Mutating a helical minibinder against sigma-70 region 2

The target, region 2 of bacterial sigma-70: MREEILIKNLQNGDASALDELISMYYQEILRYCIWHAPDRTQAEDAAQETFLKAVKYLGNFGFSGKFRAFLYKIAANTCIDMQKNKWNQHTALEDLQEEPSYVEKDFKNVEEELVICSLVKNLELKDQEIVLLRFGQNLKLREIAEIVGLPMRTVQSRLKVSLKVIEKEMKGGNLR

The starting binder, 64 residues long: SRNTKKLLAILYKKIYTWMYESYMYWLEKSKKNNTKRTIKLTKKYKRRYDEYKKEHDELMEELK

This is the structural model for those sequences.
């Protein structure tokens, strides 16, 4: 309801609607891009490009659906496109120690990110994305389905299987 | 459309403002700790600022 009004106002050129949508979503889109980019500055590029593409798309095309899922779809494709442009694959912890002055964020999520990444390493890439979106970004199954292009029942099934694999690996690590 | 150009100009301005703030942060840090990394980041944010400011200025000219 409120989001639908913001999107209509945005399409009518309302700068206040743009500010509100950025306030609502920029930080979580940046966190998503950090998961996929080789360093912080490329993650910032991807997040910024995501919002630029979203504004361009809404100006040229009709829109229906959930704006949050739309943003994540653009972010995912932007990160894939940047990977095709020969991203440096060095993701050093030193790069994660950067402290940009324009954004203050909850840095507790850095440790949570490392734990989730290690837990999902043995999953197929699509399943890693599903687990990341569900537990790293707190998206609902319906939103994840739209983002990854799978039916919601398939997302639910893949998530259940993925969690069993993770549980087995955690128990196997404990038995060592 | 004109509305889309107005929104993009606003967004470009927000982005280059963020890039300028980051540039100043790394510039100051490079004065205290002049390493290859701090210099590289300073130059990267300056280049990104220049690129986004150019996009903004071009849109503002089109909106005249």
């Amino acid at each position: 309801m409120r989001e639908e009004i913001l999107i209509k106002n945005l399409q009518n050129g309302d700068a206040s609607a743009l500010d509100e949508l950025i306030s609502m979503y920029y930080q979580e889109i940046l966190r998503y891009c950090i998961w996929h980019a080789p360093d912080r500055t490329q993650a910032e590029d991807a997040a910024q490009e995501t919002f630029l593409k979203a504004v361009k798309y809404l100006g040229n095309f009709g829109f229906s659906g959930k704006f949050r899922a739309f943003l994540y779809k653009i972010a995912a494709n932007t990160c894939i496109d940047m990977q095709k442009n020969k991203w440096n694959q060095h993701t050093a912890l030193e790069d994660l120690q950067e402290e940009p002055s324009y954004v203050e964020k909850d840095f507790k999520n850095v440790e949570e990110e490392l734990v989730i990444c290690s837990l999902v390493k043995n999953l197929e890439l699509k399943d890693q994305e599903i687990v990341l979106l569900r537990f790293g970004q707190n998206l609902k199954l319906r939103e994840i389905a739209e983002i990854v292009g799978l039916p919601m029942r398939t997302v639910q099934s893949r998530l259940k299987v993925s969690l069993k694999v993770i549980e087995k690996e955690m128990k196997g690590g404990n038995l060592r | 459309s004109r509305n889309t150009k107005k929104l993009l100009a606003i967004l470009y301005k927000k982005i280059y403002t963020w890039m300028y703030e980051s540039y100043m942060y790394w510039l100051e840090k490079s004065k205290k700790n002049n390493t290859k990394r701090t210099i590289k980041l300073t130059k990267k944010y300056k280049r990104r600022y220049d690129e986004y400011k150019k996009e903004h200025d071009e849109l503002m000219e089109e909106l005249k």

The site is mostly helical. Helix 1 of the binder lays L7, L8, L11 and I15 along a hydrophobic surface that includes target residues L10, L18, F51, L52 and V55, while binder K14 forms a salt bridge with target D19. Helix 2 brings the binder's K44, Y45 and R48 to a polar patch made of the target's T41, E44, D45 and Q48.

All structures here are predicted, and every effect on binding is computed from them rather than measured. Each candidate is made from, and compared with, the best design so far, called the baseline.

T4K, near the start of helix 1, is predicted to weaken binding severely. The threonine rests against target G59, whereas the lysine variant cannot be placed on the target with confidence. Glycine lets a neighbouring helix come very close, so there may be too little room for a long, charged side chain. The starting design remains the baseline.

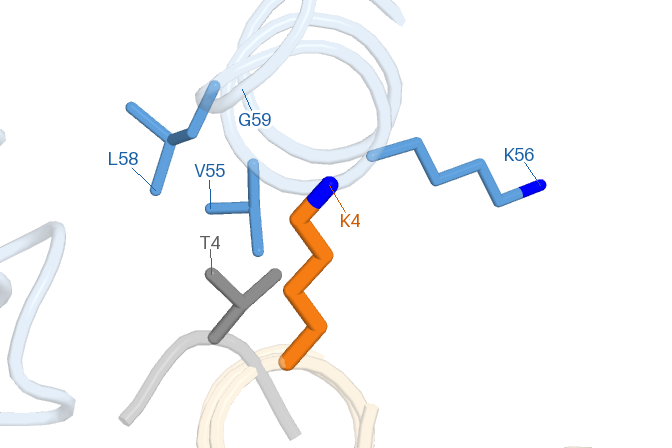
T4K beside target V55, K56, L58 and G59, with the old side chain in gray, the new one in orange and target residues in blue. Throughout, dashed lines are the polar contacts of just the one model drawn; the text follows the consensus of the predictions, so the two can differ.

With L11F/W18Y, predicted affinity falls steeply. Both positions are on helix 1, where L11 sits against target F51 and L52, and W18 against target Y26. The variant has no reliable docked arrangement. Phenylalanine could crowd the hydrophobic surface, or tyrosine could cover less of it than tryptophan does, but the two effects cannot be separated here.

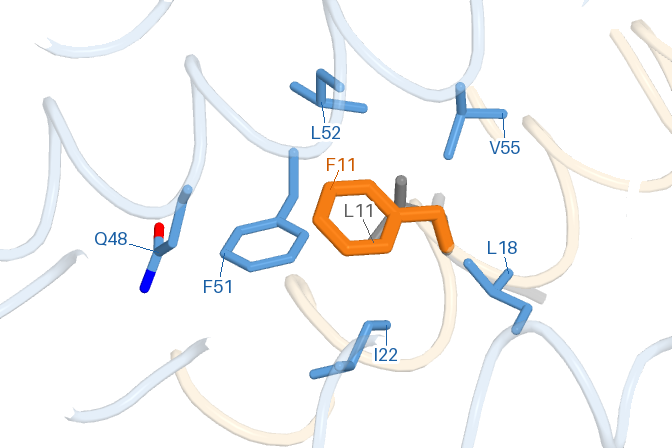
L11F among target L18, I22, Q48, F51, L52 and V55.

On helix 2, Y45S is predicted to be harmful. The tyrosine leans on target T41 and hydrogen bonds to target E44. Serine keeps a hydroxyl but probably lacks the reach and bulk to do either job, although the variant's placement is too uncertain to show this.

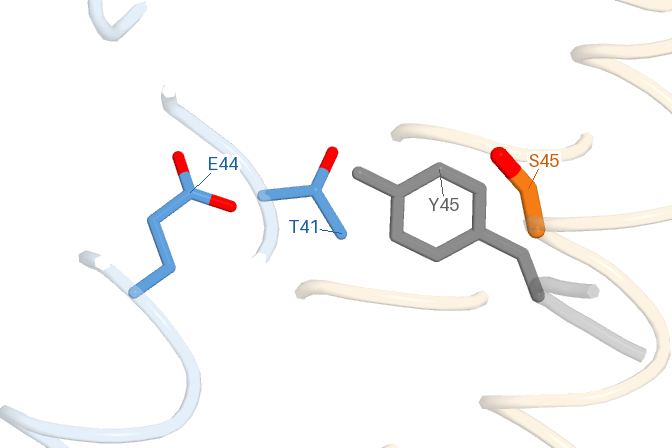
Y45S with target T41 and E44.

K44H, one position earlier, is predicted to strengthen binding greatly. The lysine both touches target T41 and hydrogen bonds to it, and the histidine keeps only the packing. The contacts therefore do not explain the gain. One possibility is that a compact ring fits this spot while giving up less freedom of motion than a flexible lysine. This candidate becomes the baseline.

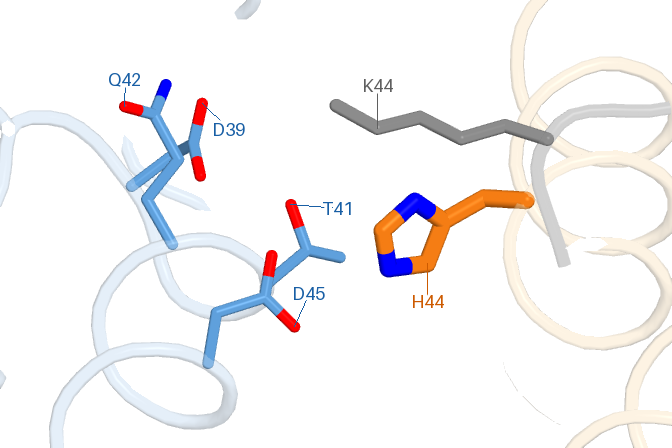
K44H near target D39, T41, Q42 and D45.

The predicted effect of L7S is negative. On helix 1, the leucine nestles among target L10, G13, L18 and V55, which serine only grazes. Binder N3 also loses its hydrogen bond to the backbone of target N12. A small polar side chain seems to leave this hydrophobic hollow underfilled.

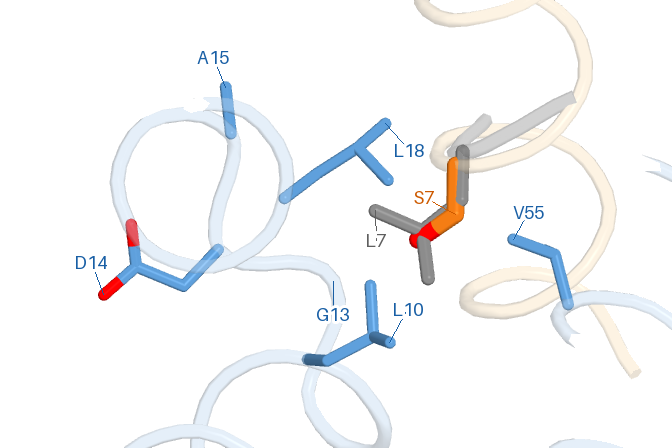
L7S with target L10, G13, A15, L18 and V55.

Predicted affinity falls with H44Y. Like the histidine, tyrosine lies against target T41, and it adds hydrogen bonds to that residue's backbone and to target D45. These contacts offer no reason for the decline, though the larger ring may be harder to accommodate. Both lysine and tyrosine make hydrogen bonds here that histidine lacks, and both fare worse, so H44 stays.

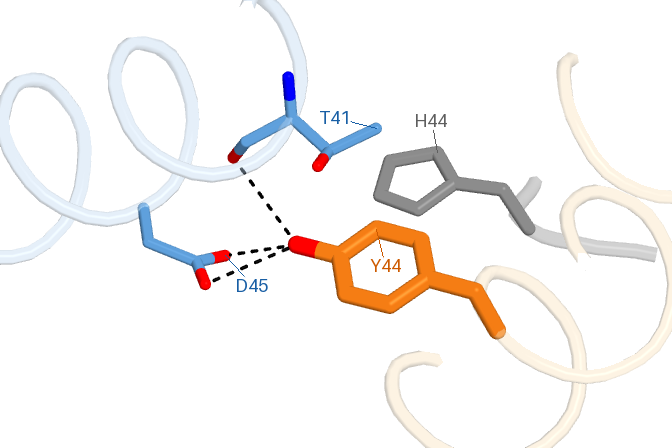
H44Y beside target T41 and D45.

L7R is predicted to be very harmful. In place of a leucine seated against target L10, G13, L18 and V55, there is an arginine in a complex whose geometry is uncertain. The likely difficulty is burying a large, charged group in nonpolar surroundings, which would agree with the milder loss for uncharged serine.

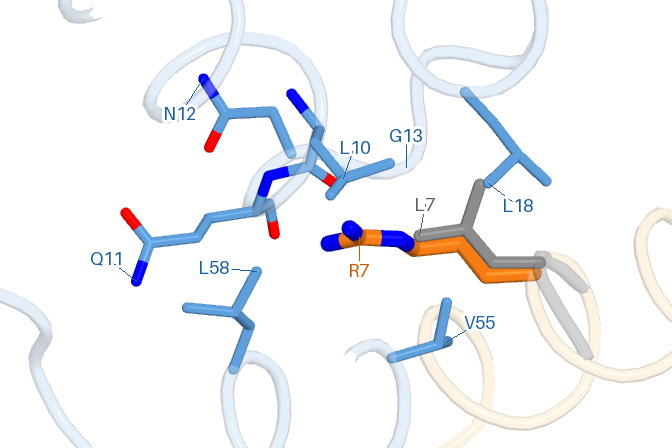
L7R, laid onto the earlier design's pose, with target L10, G13, L18, V55 and their neighbours.

For I10A/R48K, predicted affinity rises. On helix 1, alanine retains only a trace of the isoleucine's contact with target A15 and L18. On helix 2, lysine preserves the arginine's salt bridge to target D45. Elsewhere, binder Y52 gains a hydrogen bond to target Q48, while binder N3 loses its bond to the target N12 backbone and binder L7 loses touch with target L18. The new hydrogen bond may contribute, but neither mutation can be credited alone. Both are carried into the new baseline.

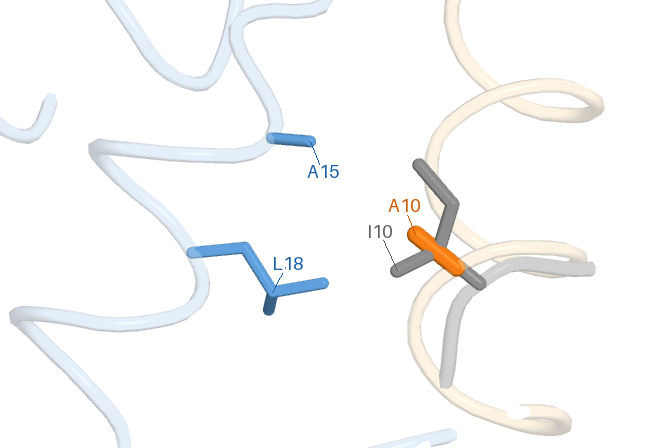
I10A next to target A15 and L18.

L7F/L11Y is predicted to weaken binding. At binder position 7, phenylalanine keeps target L10 and G13 and trades V55 for A15, L58 and G59. At position 11, tyrosine keeps target F51 and L52, adds V55 and hydrogen bonds to the Q48 backbone. Binder T4 picks up contacts with target G59 and N60, but binder N3 leaves target N12 and G13, and binder I15 leaves target L52. The two rings together may push helix 1 into a less favorable seat despite the new contacts.

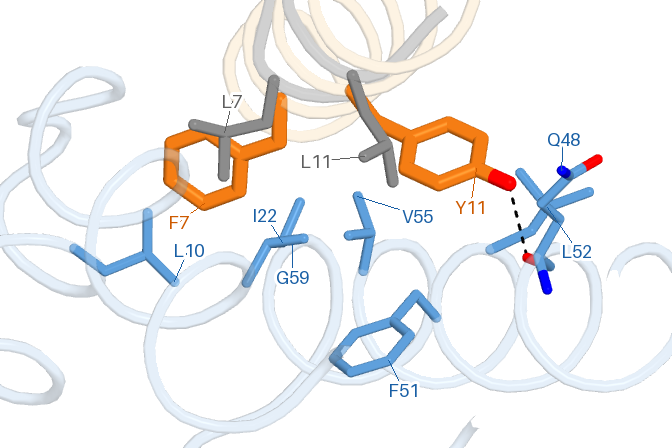
L7F/L11Y with target L10, I22, Q48, F51, L52, V55 and G59.

I15Y has a positive predicted effect. This helix 1 position lies where the hydrophobic surface meets the polar patch. Tyrosine maintains the isoleucine's packing against target Q48 and L52 and adds a hydrogen bond to the Q48 backbone. Further packing appears between binder L8 and target L52, binder L11 and target I22, and binder Y52 and target Q48. A nonpolar ring with a polar tip seems well matched to such a boundary, and Y15 joins the baseline.

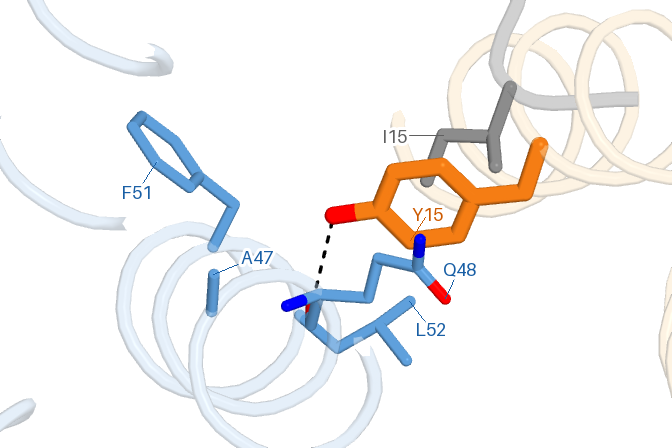
I15Y against target A47, Q48, F51 and L52.

The candidate Y12W/Y25P lowers predicted affinity. Tryptophan at position 12 meets target L52 as the tyrosine did. Proline at position 25 gives up the contact with target P100 and finds no lasting replacement, while binder H44 gains a hydrogen bond to target D45. Proline lacks a backbone amide hydrogen and could disturb helix 1, but the tryptophan may share the blame.

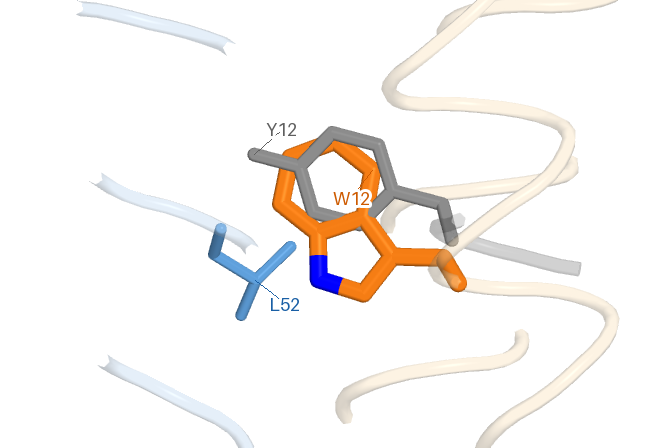
Y12W beside target L52.

K48I is predicted to be harmful. The lysine on helix 2 pairs with target D45, whereas isoleucine makes no consistent contact, and binder Y52 also stops packing against target Q48. Since arginine and lysine both form the salt bridge, a long, positively charged side chain appears to suit this acidic patch.

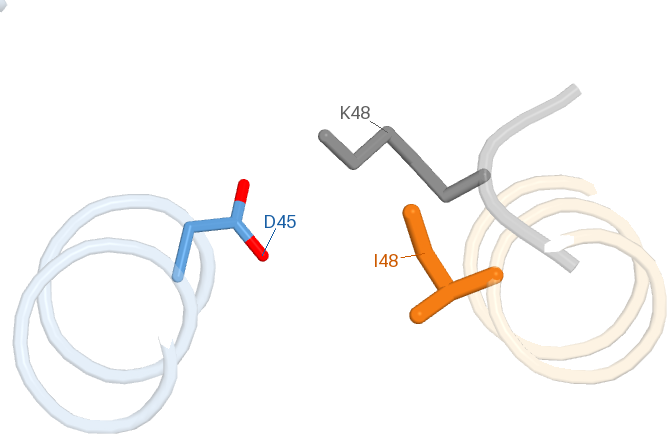
K48I with target D45.

M19Q leaves predicted affinity about where it was. Methionine and glutamine alike only brush target Q48 from helix 1, so the change in polarity probably has little to act on. The baseline keeps M19.

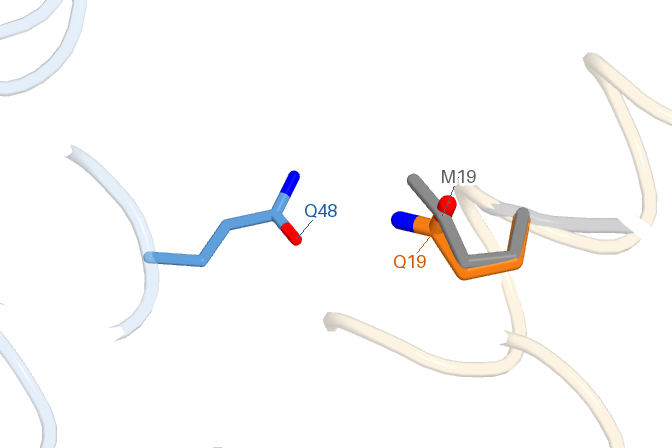
M19Q near target Q48.

L8R is predicted to be harmless, though it brings no clear gain and is not kept. The leucine lies across target L52, V55 and K56, while arginine makes only faint contact with V55. Losing that packing costs surprisingly little. Position 8 may be exposed enough for the charge to point into solvent, unlike its helix 1 neighbour at position 7.

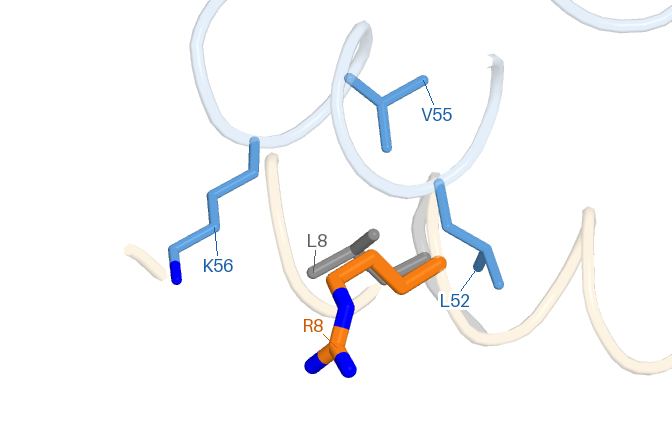
L8R with target L52, V55 and K56.

Predicted affinity falls sharply with Y15E. Glutamate still lies against target Q48 and L52, but its carboxylate cannot donate the tyrosine's hydrogen bond to the Q48 backbone. Binder L11 loses target L18 and I22, and binder Y52 loses its hydrogen bond to target Q48. New packing of binder K48 with target D45 and of binder Y52 with target L52 does not compensate. Partly burying a negative charge at the hydrophobic edge probably adds to the cost.

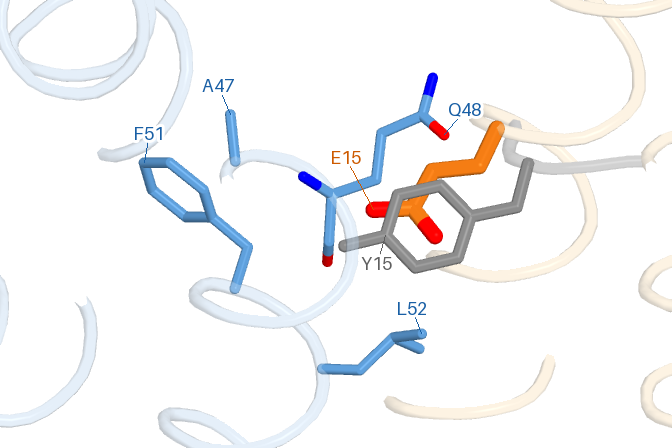
Y15E against target A47, Q48, F51 and L52.

The predicted effect of M19H is roughly neutral. Histidine, like methionine, scarcely reaches target Q48, and binder Y52 loses its packing against that residue with no evident penalty. Together with the glutamine result, this suggests a tolerant position on the fringe of the interface. The baseline is unchanged.

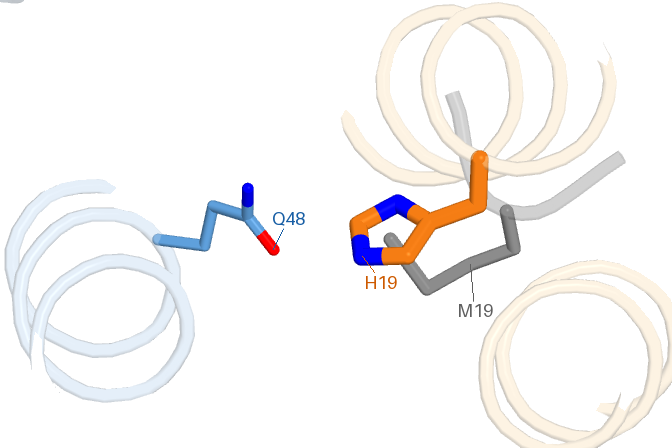
M19H near target Q48.

L11I/Y15Q is predicted to weaken binding greatly. Isoleucine at position 11 holds on to target I22, F51 and L52 but loses L18. Glutamine at position 15 reproduces the tyrosine's contacts with target Q48 and L52, including the backbone hydrogen bond, and binder L8 loses target L52. These changes look modest for so large an effect. The shape of the leucine, the broad face of the ring, or both may matter, and keeping the hydrogen bond is evidently not enough.

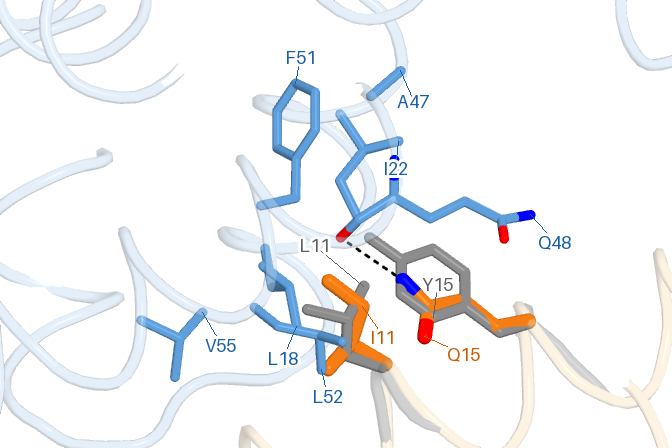
L11I/Y15Q among target L18, I22, Q48, F51, L52 and V55.

L11S/R37M also has a strongly negative predicted effect. Where binder L11 fits against target L18, I22, F51 and L52, serine merely skims L18, L52 and V55. On helix 2, binder R37 forms salt bridges with target D95, E98 and E99, and also lies against D95 and hydrogen bonds to its backbone. Methionine manages only a glancing contact with E98. In addition, binder Y15 loses its hydrogen bond to the target Q48 backbone, and binder Y45 its packing against target E44. Hydrophobic and charged contacts disappear together, so the share of each mutation is unknown.

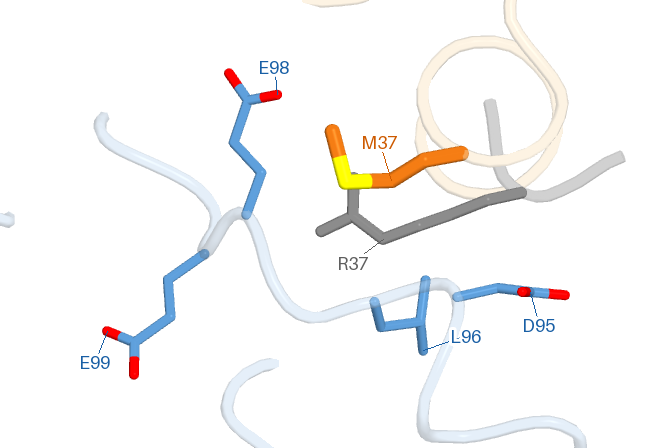
R37M beside target D95, L96, E98 and E99.

With K40R/T42V, predicted affinity is essentially unchanged. Neither helix 2 position engages the target consistently, before or after mutation, which probably explains the indifference. The pair is not carried forward.

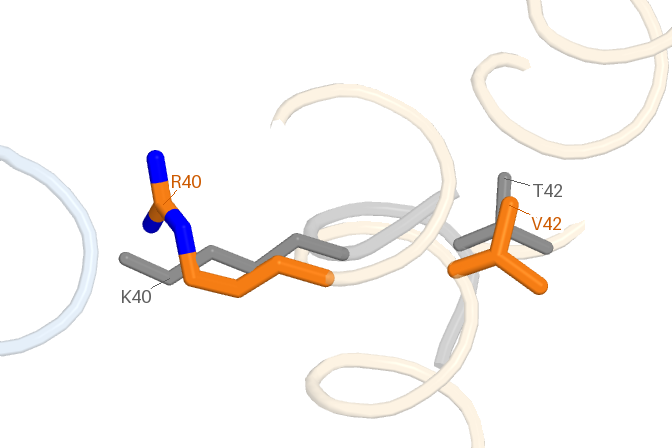
K40R/T42V on the binder, with no target residue close enough to be drawn.

The best design overall is the starting binder with I10A/I15Y/K44H/R48K. Its predicted affinity is far above that of the start, and its interface is modelled with confidence.

Its sequence: SRNTKKLLAALYKKYYTWMYESYMYWLEKSKKNNTKRTIKLTKHYKRKYDEYKKEHDELMEELK

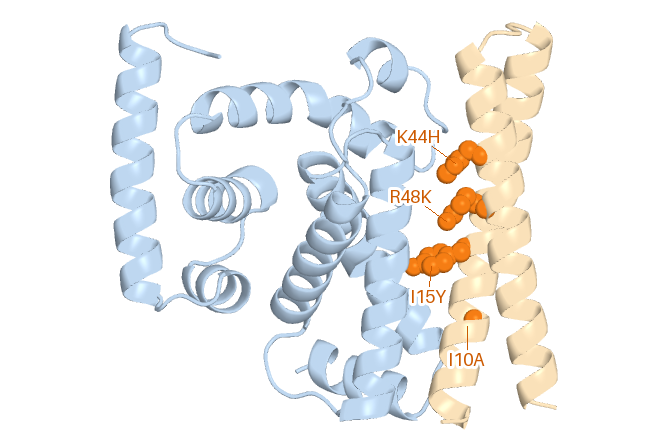
The whole final complex, with the target in pale blue, the binder in pale orange and the side chains that differ from the start as orange spheres.

On helix 1, the predictions favor leucine at binder position 7, against target L10, G13 and V55, and at position 11, against target L18, I22, F51 and L52. At position 15 they favor tyrosine, which both covers target Q48 and L52 and bonds to the Q48 backbone. Around this core, binder K14 pairs with target D19 and binder W18 lies against target I22 and Y26, though neither is tested alone.

On helix 2, they favor a compact histidine at position 44 against target T41, tyrosine at 45 reaching target E44, and a positive charge at 48 facing target D45. Binder Y52 bonds to target Q48, and binder R37 meets the target's acidic D95, E98 and E99, although their separate contributions are not isolated. Binder positions 8, 19, 40 and 42 tolerate the mutations tried, and position 10 accepts alanine alongside R48K.

The predictions argue against lysine at binder position 4, serine or arginine at 7, glutamate at 15, lysine or tyrosine at 44, serine at 45 and isoleucine at 48. Every candidate that replaces binder L11 also does worse, as does the one with proline in helix 1, though each carries a second mutation. Across the series, a side chain whose size and polarity match its patch of the target seems a better guide to predicted binding than added hydrogen bonds alone.